Biochemist: The target is a DUF4174 domain-containing protein from Sphingobacteriaceae, possibly just one domain of it.

Target: MNKLTLSILILIFSTLQSSAQQNNKREIWLFTPDADNASFITQKSALTDAAGLNERDLIVHEVVGVKANQTKFKKYKAAAKTFTFILIGKDGGEKLRSNQPISKEKLYRTVDDMPMRKSEMKRQKP

Starting minibinder: DEFDEILDIVAKASKSKKFKKLRRRLRIYIDLYRQLAEQAGGDEDDEGLRFMERAFREAAKQLKKNKKNPKKIEKAIEKFFKATDN

This is the structural model for those sequences.
């Protein structure tokens, strides 16, 4: 019985894929029935810290208007009549969902508590 | 290798759309773990990496123990993703 395969073979396959793919992103999805929605506007103001978002590999997707985006609203189960915030981790799992704005502090705390994020920060620390 | 063994157990447990999605998520996690382990270069004090490694070992143990039981396999994978929370 093999134990968990040690890193050499696995690392070789990983390097073949790394440069062409952006699977290393944590995704924020903002859904709103219209651009003038107050929660959507408030949420965008909390996401203006480009350096903090980039440090955490966070990218923001904005989905405005239900009629033009029916497939995405359905796929993410976003309510048609209200703002929806969704955070998806690097593992593809939904980490946060809210019909109200998520503060920058809560967002960053959620990401910074992830085991993978803790390892990433160790690689970044002087 | 054990990553291939675990993915095979999941593939053989069920052909359902749910299990195809679970297997795909597990493969994504394996790829991310590999990238991070490469960057760590064997750093034994990397607590995040050690935690993910321990969680992975526990999940592998449960999958091997229950390879004929799709419901237990599903539960073990879901528990693993909840515990690692990445």
């Amino acid at each position: 019985m093999n134990k968990l395969t040690l890193s050499i073979l696995i690392l070789i396959f990983s390097t073949l894929q790394s440069s062409a793919q952006q699977n290393n992103k944590r995704e924020i999805w903002l859904f709103t029935p219209d651009a003038d929605n107050a929660s959507f506007i408030t949420q965008k103001s909390a996401l203006t810290d480009a350096a903090g978002l980039n440090e955490r590999d966070l990218i923001v997707h904005e989905v405005v208007g239900v009629k033009a985006n029916q497939t995405k609203f359905k796929k993410y189960k976003a309510a048609a009549k209200t703002f929806t915030f969704i955070l998806i981790g690097k593992d593809g799992g939904e980490k946060l969902r809210s019909n109200q704005p998520i503060s920058k502090e809560k967002l960053y705390r959620t990401v910074d508590d992830m085991p993978m994020r803790k390892s990433e920060m160790k690689r970044q620390k002087p | 290798d054990e990553f291939d063994e675990i993915l095979d157990i999941v593939a053989k447990a069920s052909k359902s759309k749910k299990f195809k999605k679970l297997r795909r998520r597990l493969r994504i996690y394996i790829d991310l773990y590999r990238q991070l382990a490469e960057q760590a270069g064997g750093d034994e004090d990397d607590e995040g990496l050690r935690f993910m490694e321990r969680a992975f070992r526990e999940a592998a143990k449960q999958l091997k123990k229950n390879k004929k039981n799709p419901k237990k396999i599903e539960k073990a994978i879901e528990k693993f993703f909840k515990a690692t929370d990445n």

Structural biologist: Every structure and effect here is a computer prediction, with nothing measured in the lab.

Biochemist: The binder's Ala40 grazes target Arg123. How does Ala40→Tyr alter the interaction?

Structural biologist: The predicted interaction is diminished. Tyrosine packs against Arg123, but binder Leu36 loses target Ser119, so the ring may disturb the neighbouring fit.

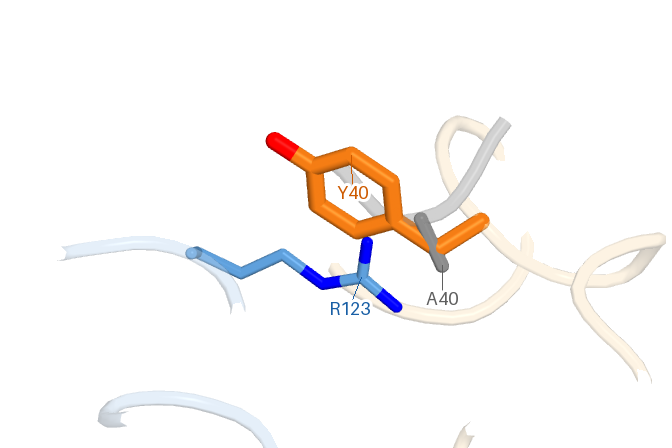
Ala40→Tyr beside Arg123, with the old binder overlaid on the new pose (old side chain gray, new orange, target blue). These views use one predicted model apiece and draw its polar contacts as dashes; some don't hold up in repeat predictions, and the text doesn't count them.

Biochemist: Rate Phe3→Leu, Glu38→Pro and Phe51→Tyr together. Phe3 has no steady contact, Glu38 brushes target Leu11, and Phe51 rests on target Pro115.

Structural biologist: They hurt in the prediction. Tyr51 keeps Pro115, Leu3 and Pro38 make no steady contact, and the pose shifts. Proline could disrupt the second helix, but no mutation is isolated.

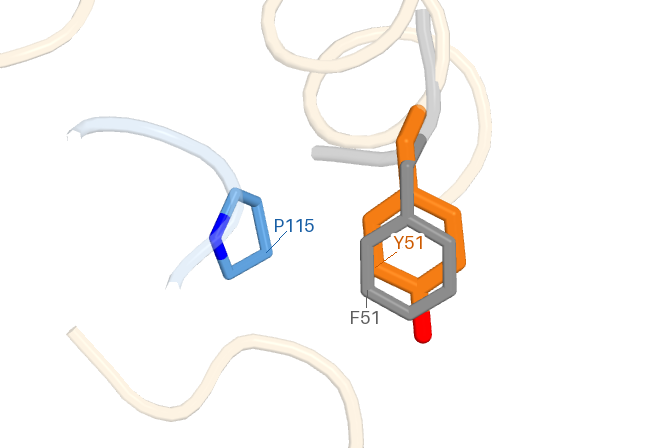
Phe51→Tyr beside target Pro115.

Biochemist: Asp1 just reaches target Ile10. Is binding preserved, improved or reduced after Asp1→Leu?

Structural biologist: Predicted binding is greatly reduced, with no reliable placement of the binder. So faint a contact doesn't explain that.

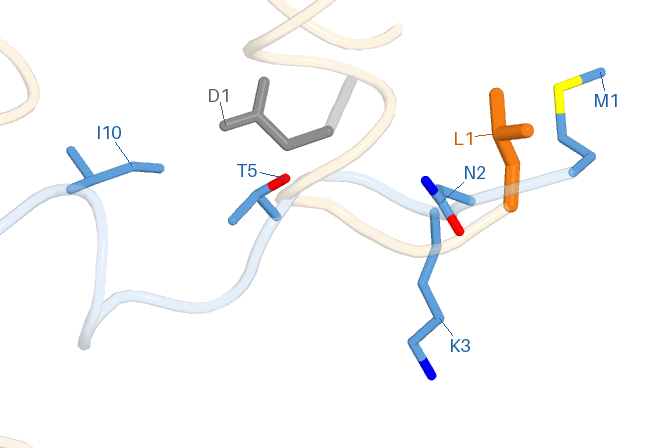
Asp1→Leu overlaid on the earlier pose, near target Met1 and Ile10.

Biochemist: Arg25 hydrogen-bonds to the backbone of target Asp91. What does Arg25→His do?

Structural biologist: It sharply diminishes the modelled interaction, leaving the pose uncertain. Histidine, shorter and mostly neutral, probably cannot replace arginine's reach and charge.

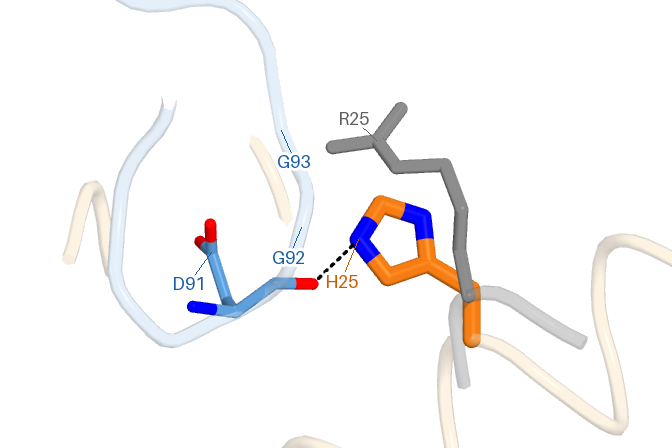
Arg25→His with target Asp91, Gly92 and Gly93.

Biochemist: Asp46 hydrogen-bonds to target Ser119, packs against it and Lys122, and forms a salt bridge with Arg123. Does Asp46→His help or hurt?

Structural biologist: It is predicted to hurt badly, and no convincing complex emerges. That basic patch likely needs the negative charge.

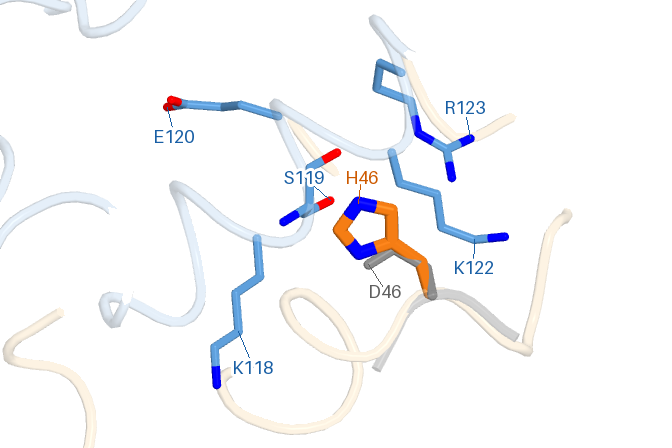
Asp46→His overlaid on the earlier pose, near target Ser119, Lys122 and Arg123.

Biochemist: Leu32 lies against target Asn24, Lys90 and Met116. Is binding preserved with Leu32→Ile?

Structural biologist: Predicted binding is roughly preserved, and the starting design remains the reference. The pose shifts and Asn24 drops away, but isoleucine keeps Lys90 and Met116, apparently supplying enough hydrophobic surface.

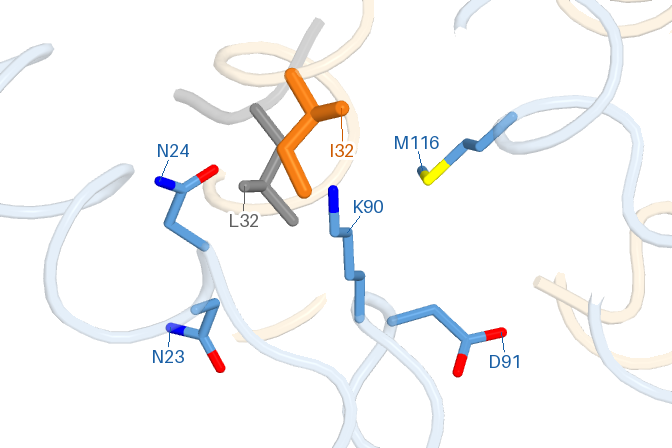
Leu32→Ile among target Asn24, Lys90 and Met116.

Biochemist: Gln39 leans on target Arg123. How does Gln39→Trp change things?

Structural biologist: The computed interaction is greatly diminished, without a dependable pose. Tryptophan may be too bulky beside Arg123.

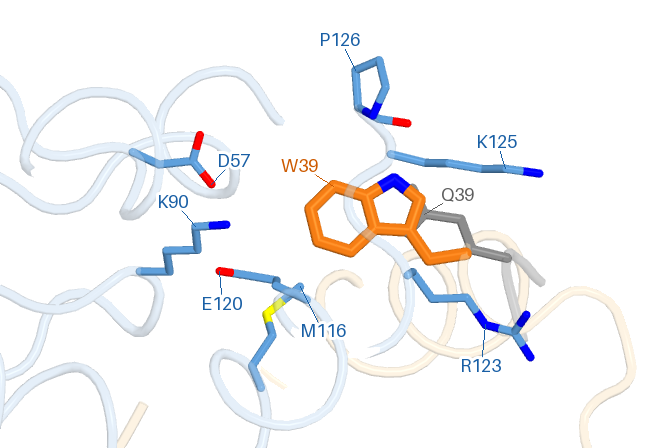
Gln39→Trp near target Glu120 and Arg123.

Biochemist: Rate Phe51→Gln, replacing the ring that rests on target Pro115.

Structural biologist: It helps in the prediction, and this variant becomes the reference. Glutamine still packs on Pro115, so a ring seems unnecessary, though the contacts don't explain the gain.

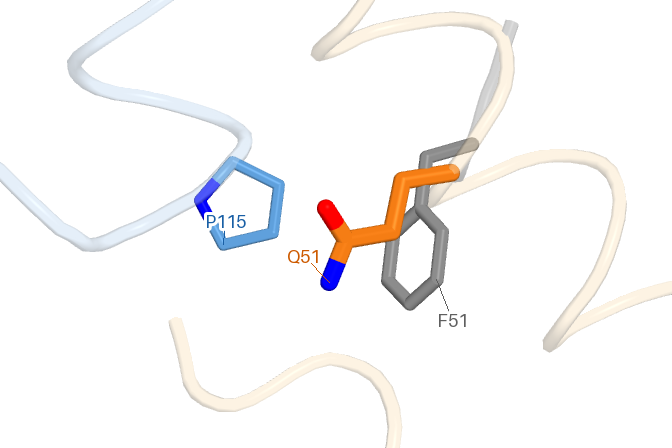
Phe51→Gln beside target Pro115.

Biochemist: Met52 covers target Pro115 and Met116. How does binding fare with Met52→Phe?

Structural biologist: Predicted binding is reduced. Phenylalanine holds neither residue, the pose shifts, and binder Asn86 loses hydrogen bonds to target Asp91 and Met116. The rigid ring probably fits poorly.

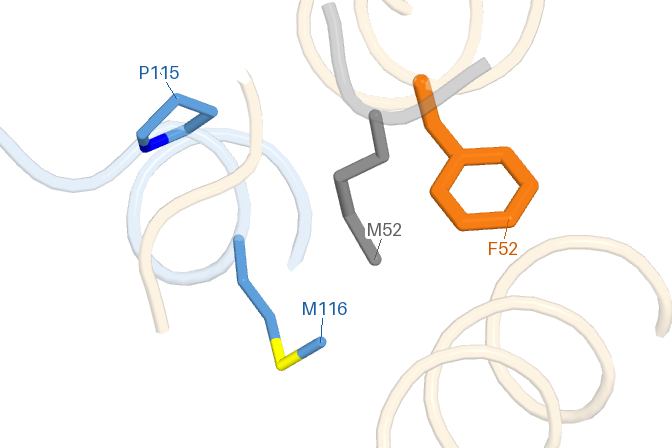
Met52→Phe with target Pro115 and Met116.

Biochemist: Leu32 now meets target Asn23, Lys90 and Met116, Gln35 has no steady partner, and Phe81 contacts target Asp91. What about Leu32→Ile, Gln35→Phe and Phe81→Asn together?

Structural biologist: The modelled interaction is greatly diminished. Ile32 packs on Asp91 and Met116, Phe35 skims target Gln22, Asn81 loses contact, and binder Met52 leaves Met116. Isoleucine alone was tolerated earlier, so suspicion falls on the other two or the combination.

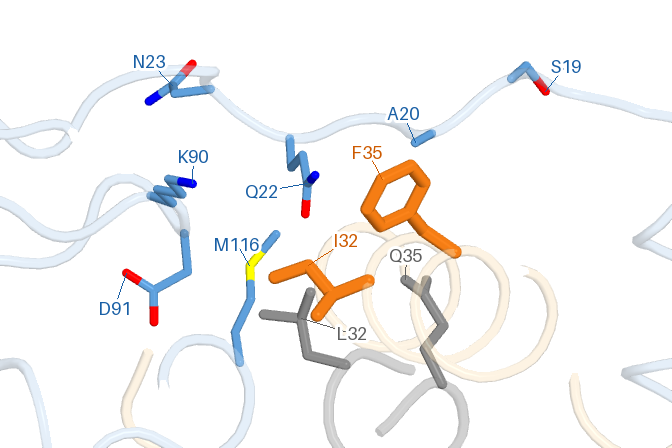
Leu32→Ile and Gln35→Phe near target Gln22, Asp91 and Met116.

Biochemist: Asp85 lightly touches target Lys95, Met114 and Pro115. Is Asp85→Gly helpful, harmful or neutral?

Structural biologist: Helpful, as predicted by the model, making this the reference. Glycine skims target Met114, Pro115 and Met116. Binder Arg25 trades its backbone hydrogen bond for a salt bridge with target Asp91, and packs on Asp91 and Gly93. A smaller, more flexible tail may allow this.

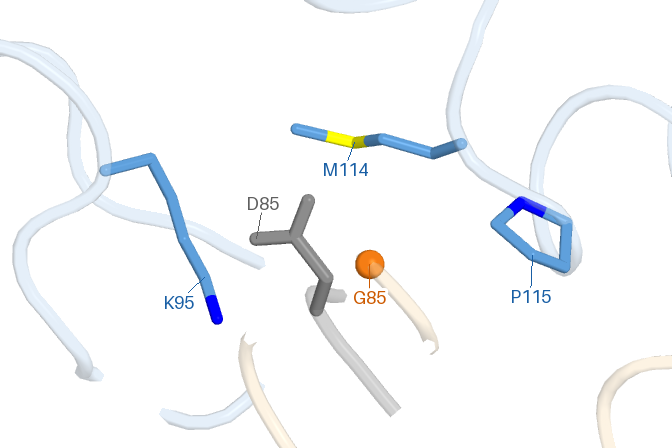
Asp85→Gly near target Lys95, Met114 and Pro115.

Biochemist: Given those light contacts of Gly85, is binding improved, preserved or reduced by Gly85→Met?

Structural biologist: Reduced, in the prediction. Methionine packs on target Lys95, but binder Arg25 loses its salt bridge and packing. A side chain here seems to interfere with that arrangement.

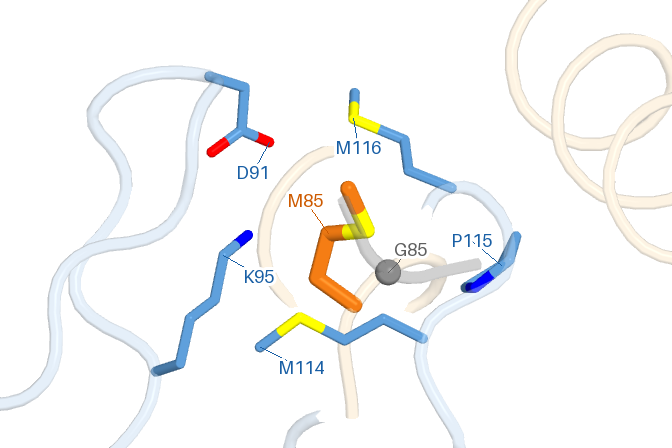
Gly85→Met among target Asp91, Lys95 and Met114.

Biochemist: Leu49 only brushes target Ser119. What is the effect of Leu49→Ala?

Structural biologist: The predicted interaction is diminished. Alanine still brushes Ser119, but the pose shifts and binder Arg25 loses its hold on target Asp91 and Gly93. Leucine may brace the binder's helices.

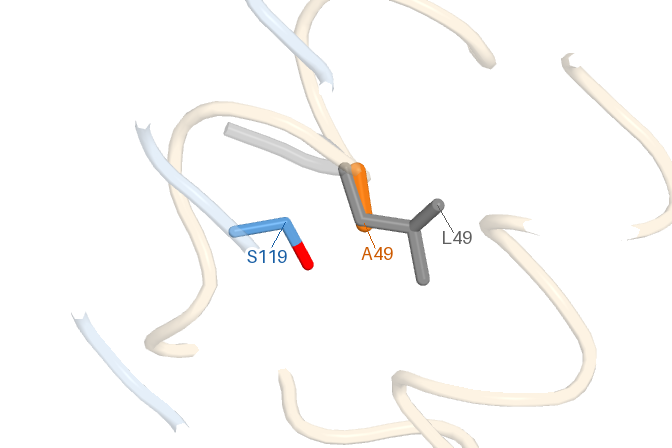
Leu49→Ala beside target Ser119.

Biochemist: Ala40 now packs against target Arg123. Rate Ala40→Gly.

Structural biologist: It hurts the prediction badly. Glycine scarcely reaches Arg123, and binder Tyr29 loses target Met116. Since tyrosine also fared worse, alanine probably offers the right size while stabilising the helix.

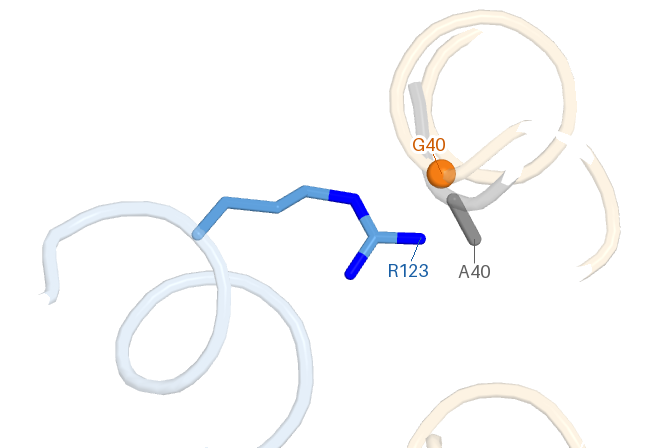
Ala40→Gly beside target Arg123.

Biochemist: Met52 sits on target Pro115 and Met116, Ala55 has no steady contact, and Thr84 grazes Pro115. How does binding respond to Met52→Ile, Ala55→Gly and Thr84→Asn?

Structural biologist: Predicted binding is improved, and all three enter the reference. Each position keeps its contacts or lack of them, while binder Leu49 now packs on target Ser119. The third helix may sit more snugly, but no single mutation can take the credit.

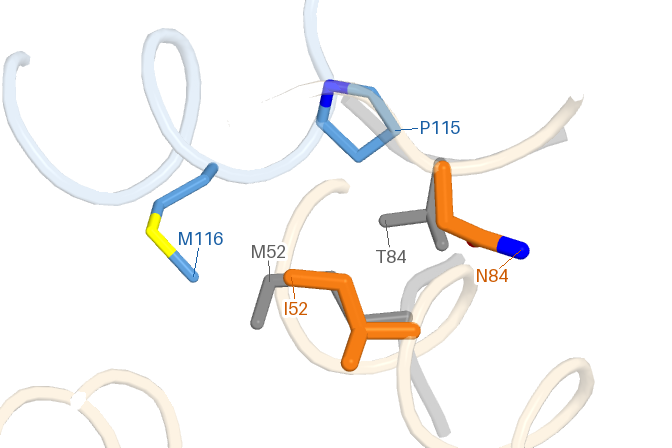
Met52→Ile and Thr84→Asn near target Pro115 and Met116.

Biochemist: Asp45 makes glancing contact with target Lys122. How does Asp45→Ala alter the interaction?

Structural biologist: The modelled interaction is greatly diminished. Alanine has no steady contact and the pose shifts. Binder Arg25, Ala40 and Asn86 lose contacts with target Gly93, Arg123 and Lys90, respectively. The aspartate may attract the basic patch or shape its own loop.

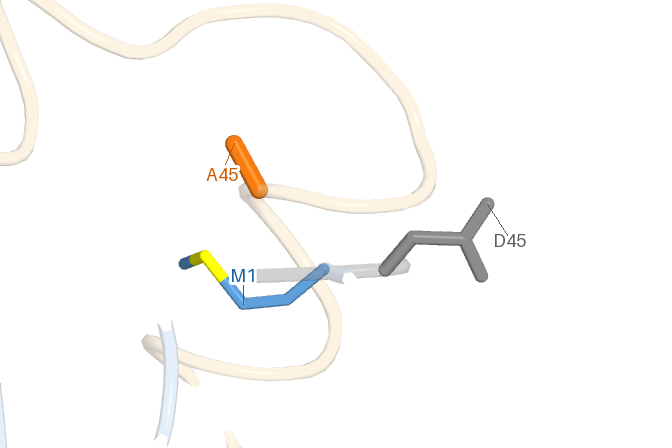
Asp45→Ala with target Met1, the old binder overlaid on the new pose.

Biochemist: Which design is best overall?

Structural biologist: The one carrying Phe51→Gln, Met52→Ile, Ala55→Gly, Thr84→Asn and Asp85→Gly. Its predicted interface is confident and far better than the starting one.

Its sequence: DEFDEILDIVAKASKSKKFKKLRRRLRIYIDLYRQLAEQAGGDEDDEGLRQIERGFREAAKQLKKNKKNPKKIEKAIEKFFKANGN

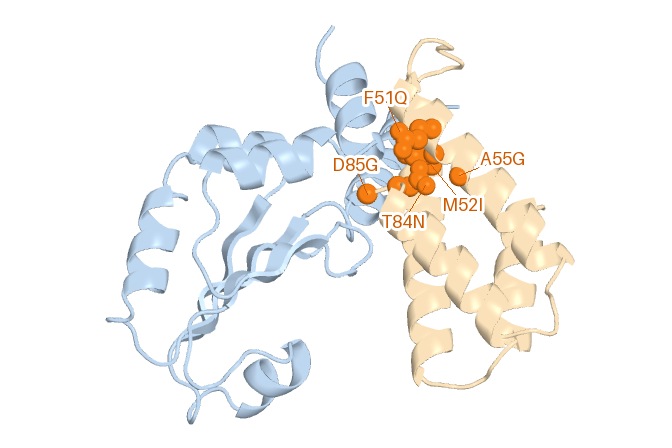
The final complex, target pale blue and binder pale orange, with changed side chains as orange spheres.

Biochemist: What does this target want from a binder?

Structural biologist: The predictions favor acidic residues facing target Lys122 and Arg123: binder Asp43 and Asp46 form salt bridges there, and Asp45 matters nearby. Arg123 also suits compact neighbours, binder Gln39 and Ala40.

Around target Pro115, Met116 and Ser119, they favor mostly aliphatic packing from binder Leu32, Leu36, Leu49 and Ile52, with Tyr29 on Met116 and Gln51 on Pro115. At the target's Lys90–Gly93 loop, they favor binder Arg25 pairing with Asp91, and Asn86 making hydrogen bonds next to a flexible Gly85.

They disfavor large rings at binder positions 39, 40 and 52, trimming Ala40 or Leu49, bulk at 85, and losing the charge at 1, 25, 45 or 46.